Minibinder substitutions against Kurthia MobB

The target was molybdopterin-guanine dinucleotide biosynthesis protein B (MobB) from Kurthia, or possibly one domain of it. Its site comprised exposed strands and a neighboring helix, against which a 72-residue minibinder laid two strands and its own helices. None of these binders was made or assayed, and all structures and binding effects were computed.

Target sequence: MGQHRRIVQVVGYQNSGKTTFVEKIIRAAVEKGLKVGAIKHHGHGGKPTSISGKDSTKHAAAGAQIAAVEGEGAVQIEWNPDVFELEKIVEVYDFLKMDWIVIEGYKQATYDKVVLLKERQDAALLELSNVILAVYWPEFPEEIIREHRSIRLEDADDAINRLVEKEGGSHAKI

Starting binder: MADLTRDEAKRALLDFLDRNGIGFEQLEAFIEGDGVRLRLSPEPRNVSDEIIREFKEAFAAFLARFFSEDRR

Co-folded model of the target and the binder:
């Protein structure tokens, strides 16, 4: 049985501000004492740069291999499952008691989504499942998003703070 | 090696973290193809190297047991 936590995807095309928006969510949640798990997708098709550079190539043939390396106050673990599923990372974060899970990209997944709209062509992202908020750049035509829950990019910080609060009004008293 | 259930493996990991006062403010996962790189920054940041090494062993064992796809 899953924990009660928040999962939000941040979706947008190249240079739409996805990474910055994800980082702002993380920062806002951590500042409120919440534990945050981030899931980021490197989309350019190559293997990730290994921490040691040599380990990922040797371990790819082994499948679900797990290697751990430490450095600079962090632990990095390379995990190569036989079959990758996004939901498995979510389960790990649930076990580690994350309050918020922020997923960068993964348009095909069905979690709640914030979509970042920069150019007119980005309007296609409004057709994705479970879009809860559109954040648009000044260049994006406002007439397209008039019927959607949306905010301007310059107002994103306020929207992020509201997204992170979640408690339905009781937070003002404390 | 002990033949732990999923719930036993989860509880053992959580007990280890609690016993050693280890938590995580932020976790990151980088996904490329079929590979995952997890970055875990333990709190407090003064956790000893030997406890970090034990954590790596315990967490790897947890992942291996939990995601072995044994449904029975």
């Amino acid at each position: 049985m899953g924990q009660h936590r928040r999962i939000v995807q941040v979706v947008g095309y190249q240079n739409s501000g996805k990474t910055t928006f994800v980082e702002k969510i993380i920062r806002a949640a951590v500042e409120k004492g919440l534990k945050v798990g981030a899931i980021k997708h490197h989309g350019h098709g190559g293997k990730p740069t290994s921490i040691s550079g040599k380990d990922s190539t040797k371990h790819a043939a082994a499948g679900a291999q797990i290697a751990a390396v430490e450095g600079e106050g962090a632990v990095q673990i390379e995990w190569n499952p036989d079959v990758f599923e996004l939901e498995k990372i979510v389960e790990v974060y649930d076990f580690l008691k994350m309050d918020w899970i922020v997923i960068e990209g993964y348009k095909q997944a069905t979690y709640d989504k914030v979509v970042l709209l920069k150019e007119r062509q980005d309007a296609a992202l409004l057709e994705l499942s479970n879009v809860i908020l559109a954040v648009y750049w000044p260049e994006f035509p406002e007439e397209i998003i008039r019927e959607h829950r949306s905010i301007r990019l310059e107002d994103a910080d306020d929207a992020i703070n509201r997204l992170v609060e979640k408690e339905g009004g009781s937070h003002a008293k404390i | 090696m002990a033949d732990l259930t999923r719930d036993e493996a989860k509880r053992a990991l959580l007990d280890f973290l609690d016993r050693n006062g280890i938590g995580f403010e932020q976790l990151e996962a980088f996904i490329e193809g079929d590979g995952v790189r997890l970055r875990l920054s333990p709190e407090p940041r003064n956790v000893s190297d030997e406890i970090i090494r034990e954590f790596k062993e315990a967490f790897a064992a947890f992942l291996a047991r939990f995601f072995s796809e044994d449904r029975r």

Each mutant was compared with the parent sequence, meaning the best design up to that point.

Once p.Leu17Glu was introduced into the binder's first helix, predicted binding became neither tighter nor weaker. Leu17 had only grazed target Leu96, and glutamate made no lasting contact, suggesting a peripheral position. The parent sequence was kept.

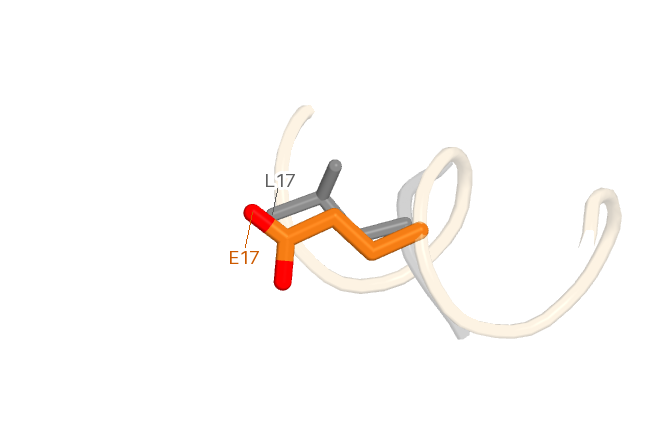
The p.Leu17Glu site with the old binder overlaid on the new pose, old side chain gray and new orange; target residues, blue in close-ups, are too distant to appear. The close-ups each come from a single predicted structure, whose polar contacts are dashed; the text goes by what most predictions agree on, which may be fewer bonds.

For predicted binding, p.Val36Tyr in the second strand was very harmful. Binder Val36 had formed a backbone hydrogen bond with target Trp79 and nestled against Trp79, Phe84 and Ile89. The mutant could not be placed reliably, probably because tyrosine was too large for that hydrophobic space, and it was dropped.

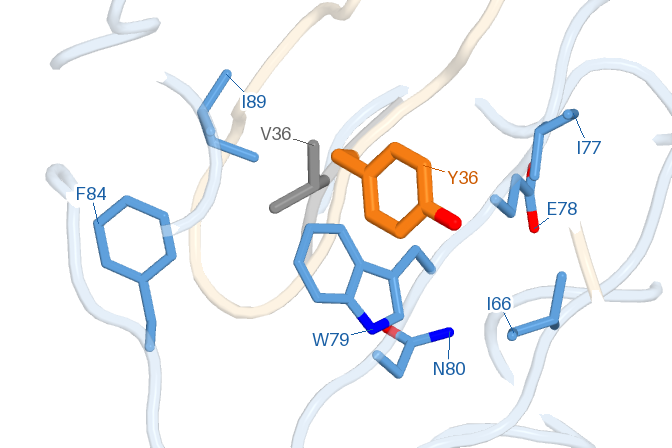
The p.Val36Tyr mutant overlaid on the earlier pose, near target Trp79, Phe84 and Ile89.

The next mutant carried p.Phe66Ile in the second helix and was predicted to bind about as strongly as the parent sequence. Phenylalanine had rested on target Glu91, whereas isoleucine reached Phe95. An aromatic ring seemed unnecessary here, but the substitution was not kept.

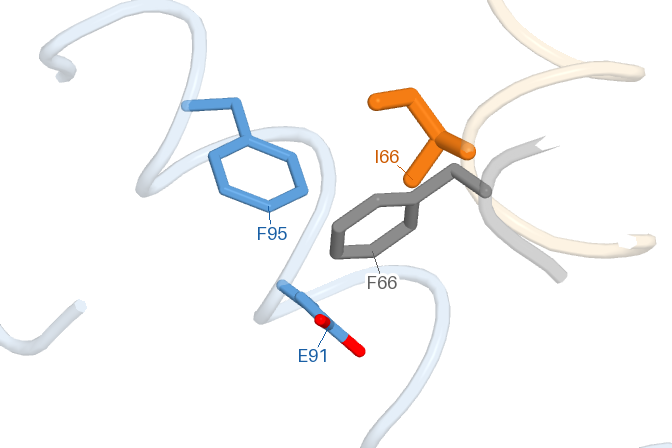
The p.Phe66Ile substitution with target Glu91 and Phe95.

Grafting p.Phe30Glu onto the first strand greatly improved the binder's modelled grip. Phe30 had lain against target Lys40 and His42, and glutamate kept the His42 contact. An acidic side chain plausibly suited this polar, basic patch better than a hydrophobic ring, although no salt bridge from Glu30 appeared. This mutant became the parent sequence.

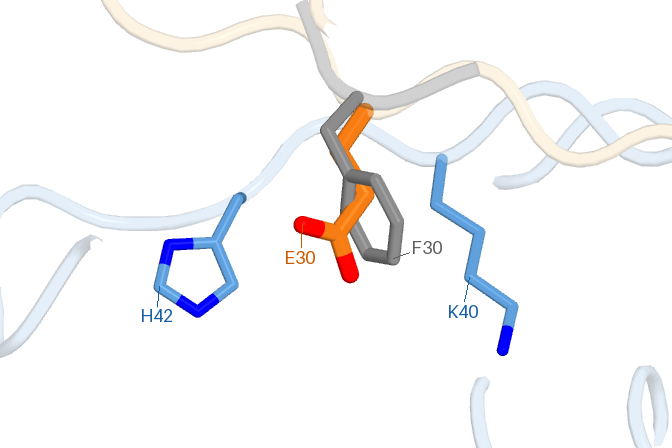
The p.Phe30Glu substitution with target Lys40 and His42.

With p.Leu63Gly introduced into the second helix, predicted affinity fell sharply. Leu63 had sat against target Ile77, Trp79 and Val92, and the mutant had no dependable pose. Glycine presumably left this hydrophobic surface uncovered and may also have destabilized the helix. It was discarded.

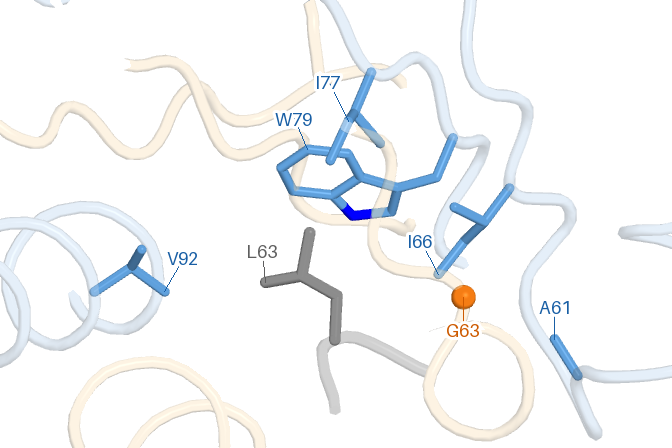
The p.Leu63Gly mutant overlaid on the earlier pose, near target Ile77, Trp79 and Val92.

The complex with the p.Leu40Ile mutant was computed to hold together more tightly than that of the parent sequence. This second-strand position kept its backbone hydrogen bond to target Val75, while its side-chain contact moved from Val75 to Ile77. Binder Phe24 and Phe59 also gained contact with target Leu96. Isoleucine branches at the beta carbon and favors strands, which may have steadied the pairing. The substitution was carried forward.

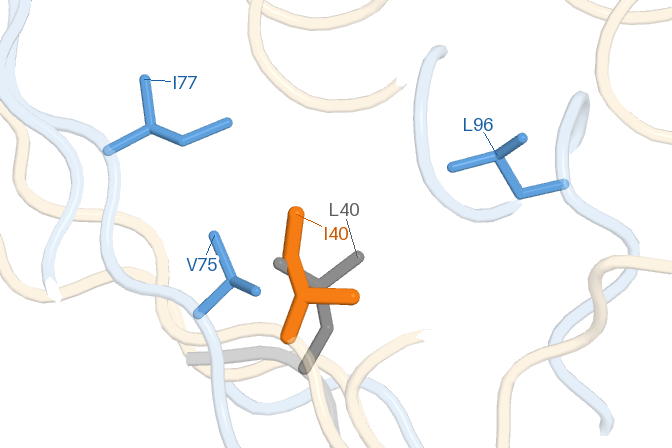
The p.Leu40Ile substitution with target Val75, Ile77 and Leu96.

Once p.Asp34Glu was introduced into the loop between the binder's strands, predicted binding was essentially unchanged. Aspartate had skimmed target Trp79, Asn80 and Pro81, and glutamate still only brushed the latter two. The longer side chain found no new partner and was not adopted.

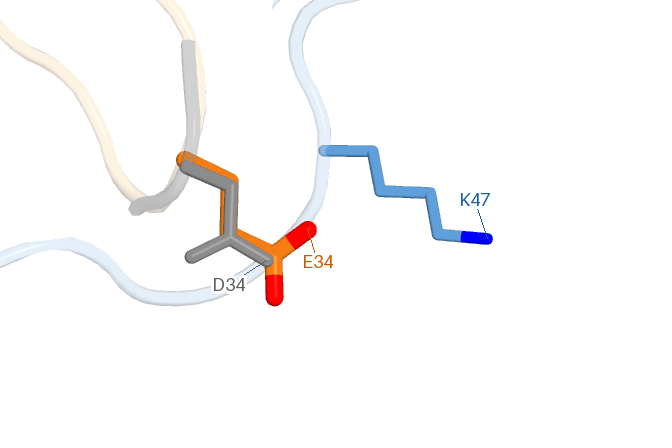
The p.Asp34Glu substitution with target Lys47.

For predicted binding, the first-strand pair p.Ile31Val and p.Glu32Asp was inconsequential. Val31 preserved the backbone hydrogen bonds to target Lys40 and His42 and the contact with Phe84, exchanging Ile89 for His41. Asp32 drew back from target His42, on which Glu32 had rested. Both retained their chemical character, which may explain the tolerance. The parent sequence stayed in place.

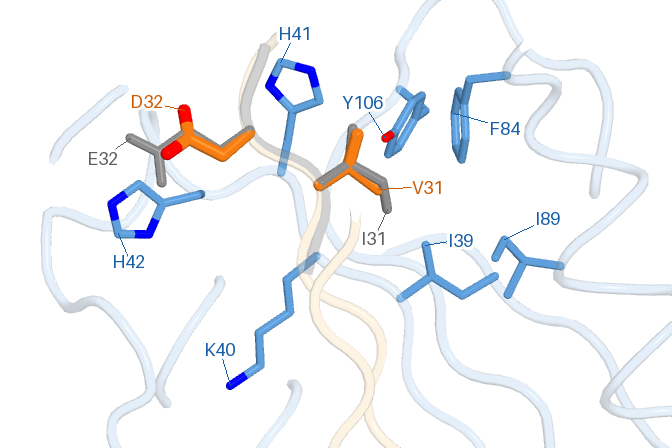
The p.Ile31Val and p.Glu32Asp substitutions with target Lys40, His41, His42, Phe84 and Ile89.

A mutant with p.Pro42Val, in the loop after the second strand, was predicted to bind far more weakly than the parent sequence. Proline had scarcely reached target Gly73. Valine touched it and formed a backbone hydrogen bond with it, while binder Glu43 lost its own bond to that residue. This exchange hardly explained so large a drop; proline's rigid ring may have been shaping the loop. Proline was retained.

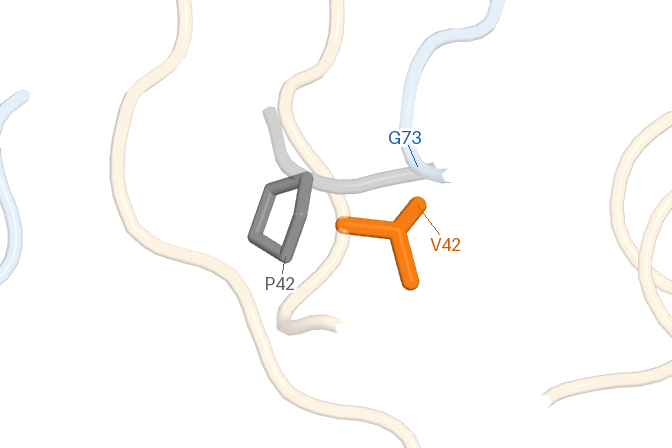
The p.Pro42Val substitution with target Gly73.

Grafting p.Leu27Val and p.Glu43Asp onto the parent sequence loosened its modelled grip. In the first strand, Val27 kept the backbone hydrogen bonds to target Val36 and Ala38 and still met Tyr93 and Met98, but no longer reached Leu96. In the loop, Asp43 lost glutamate's backbone bond to target Gly73 and its contacts with Gly73 and Ala74. Either shortening could have been responsible, and neither was kept.

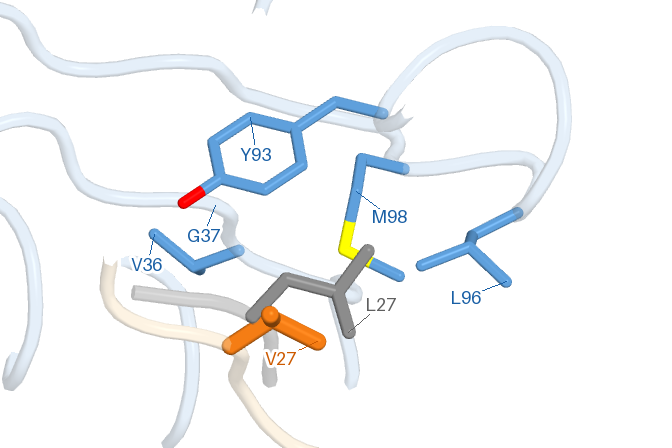
The p.Leu27Val substitution with target Val36, Tyr93, Leu96 and Met98.

With p.Ile31Gly and p.Asp34Tyr introduced together, predicted affinity fell steeply. No reliable pose emerged. Glycine removed a side chain that had touched target Phe84 and Ile89 and probably made the strand floppier, while tyrosine added bulk to a loop at the interface's edge. Their effects could not be separated, and both were discarded.

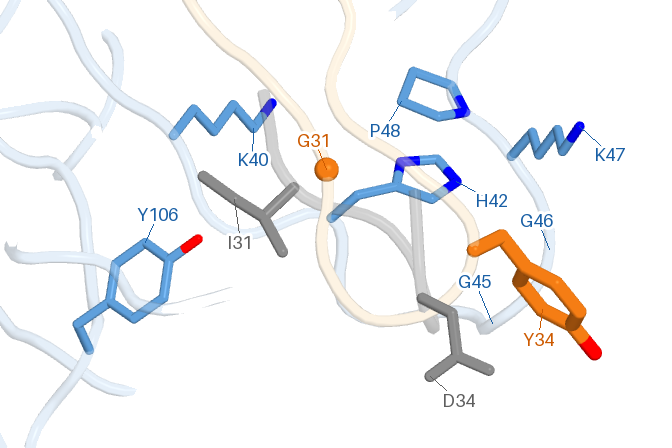
The p.Ile31Gly and p.Asp34Tyr substitutions with target Lys40, His42, Lys47 and Tyr106.

The complex with the p.Ile31Glu mutant was computed to be much looser than that of the parent sequence. Glutamate kept the backbone pairing and even added hydrogen bonds to target His41 and Tyr106, but lost contact with Ile89, as did binder Ala29. Since the valine mutant had also given up Ile89 without a predicted penalty, the likelier cost was burying a charge beside target Phe84. Isoleucine was retained.

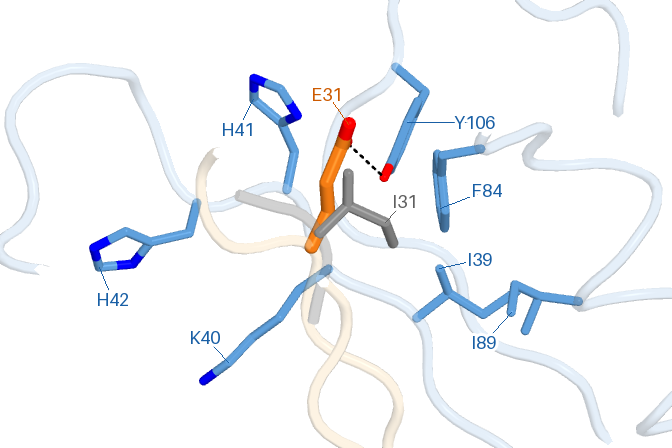
The p.Ile31Glu substitution with target His41, Phe84, Ile89 and Tyr106.

Once p.Leu27Ile was introduced, the design became a weaker binder in the predictions. Isoleucine kept the same backbone bonds and still touched target Tyr93, Leu96 and Met98, so its contacts did not explain the result. Together with the earlier valine mutant, this hinted that beta-branched side chains fitted poorly here. Leucine stayed.

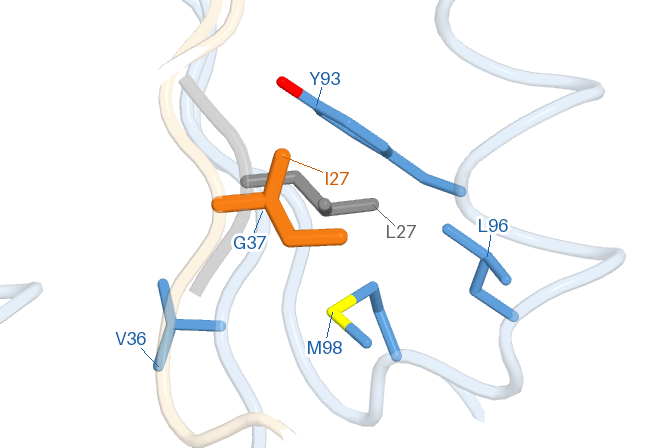
The p.Leu27Ile substitution with target Tyr93, Leu96 and Met98.

For predicted binding, p.Phe59Met in the second helix was harmful. Phenylalanine had spanned target Ile77 and Leu96, whereas methionine reached only Ile77. The broad, rigid ring apparently covered this hydrophobic surface better than a flexible chain, and it was retained.

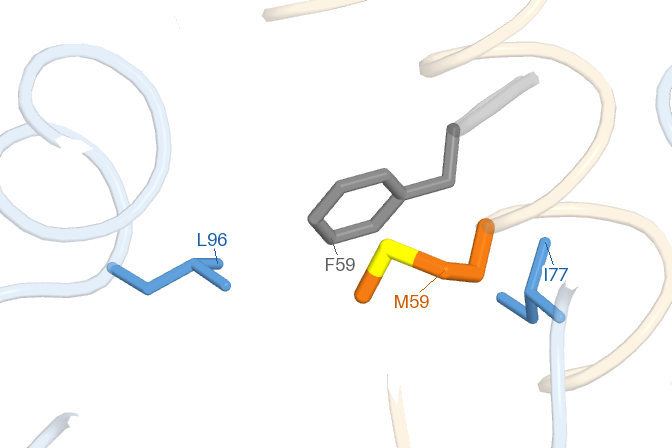
The p.Phe59Met substitution with target Ile77 and Leu96.

A mutant carrying p.Leu63Glu was predicted to bind far more weakly than the parent sequence. Leucine had lain against target Ile77 and Trp79, and with glutamate the binder could not be positioned convincingly. Glutamate is comfortable in helices, so the common factor with glycine was probably the loss of hydrophobic packing. The mutant was dropped.

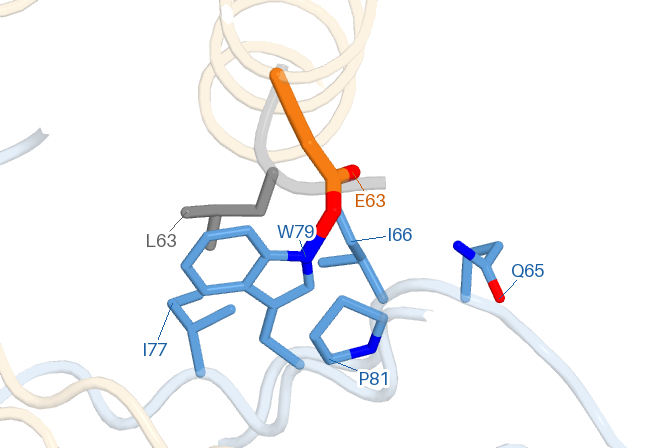
The p.Leu63Glu mutant overlaid on the earlier pose, near target Ile77 and Trp79.

Grafting p.Arg37Ala and p.Ile52Leu onto the parent sequence improved its modelled grip. In the second strand, Arg37 had leaned on target Thr49 and Glu78, while alanine met Ile51 and Gln76. Position 52, in the second helix, made no lasting target contact before or after, although binder Ile40 gained contact with target Val75. A smaller residue at 37 may have let the strand settle, or Leu52 may have helped the helix; neither was evaluated alone. Both were carried forward.

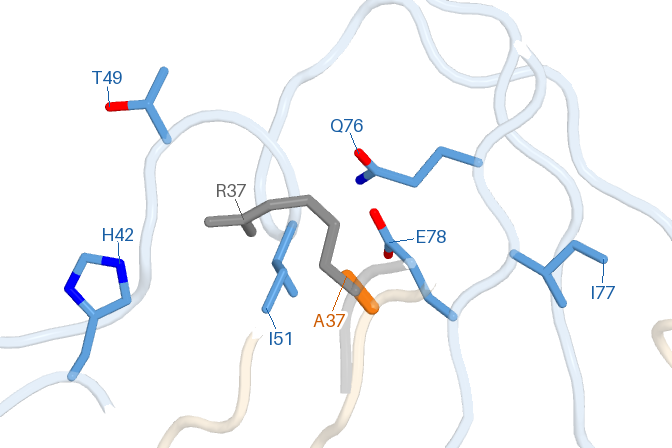
The p.Arg37Ala substitution with target Thr49, Ile51, Gln76 and Glu78.

That mutant was the best design overall, combining p.Phe30Glu, p.Arg37Ala, p.Leu40Ile and p.Ile52Leu. It was predicted to bind far better than the starting binder, with a confidently modelled interface in which binder Glu30 formed a hydrogen bond with target His42.

Final binder: MADLTRDEAKRALLDFLDRNGIGFEQLEAEIEGDGVALRISPEPRNVSDEILREFKEAFAAFLARFFSEDRR

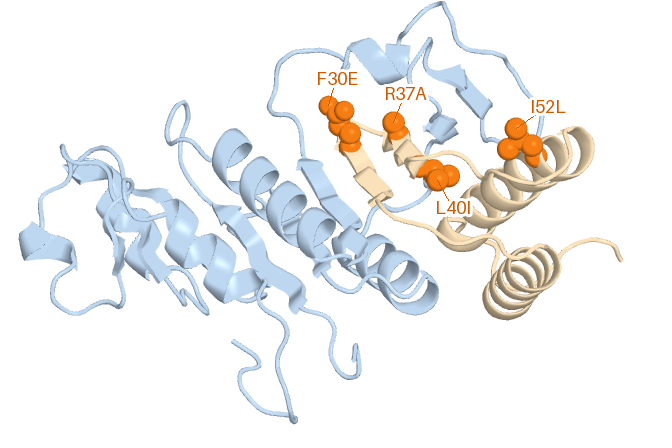
The whole final complex, with the target pale blue, the binder pale orange and side chains that differ from the start as orange spheres.

The predictions favored a binder that paired backbones with two stretches of the target, Val36 to His42 and Gly73 to Trp79, and covered the adjacent hydrophobic surface with well-fitted side chains. On the binder, that meant Leu27 against target Tyr93, Leu96 and Met98; isoleucine or valine at 31 and a compact Val36 near target Phe84; and Ile40, Phe59 and Leu63 around target Val75, Ile77 and Trp79. They also favored glutamate at binder position 30 beside target His42, proline at 42, and Ala37 with Leu52 as a pair. Positions 17, 34 and 66 tolerated the single substitutions tried. They disfavored charge at 31 or 63, glycine at 63, a large aromatic at 36, beta branching at 27 and methionine at 59. Added hydrogen bonds did not rescue predicted binding where a substitution appeared to bury a charge or disturb a loop.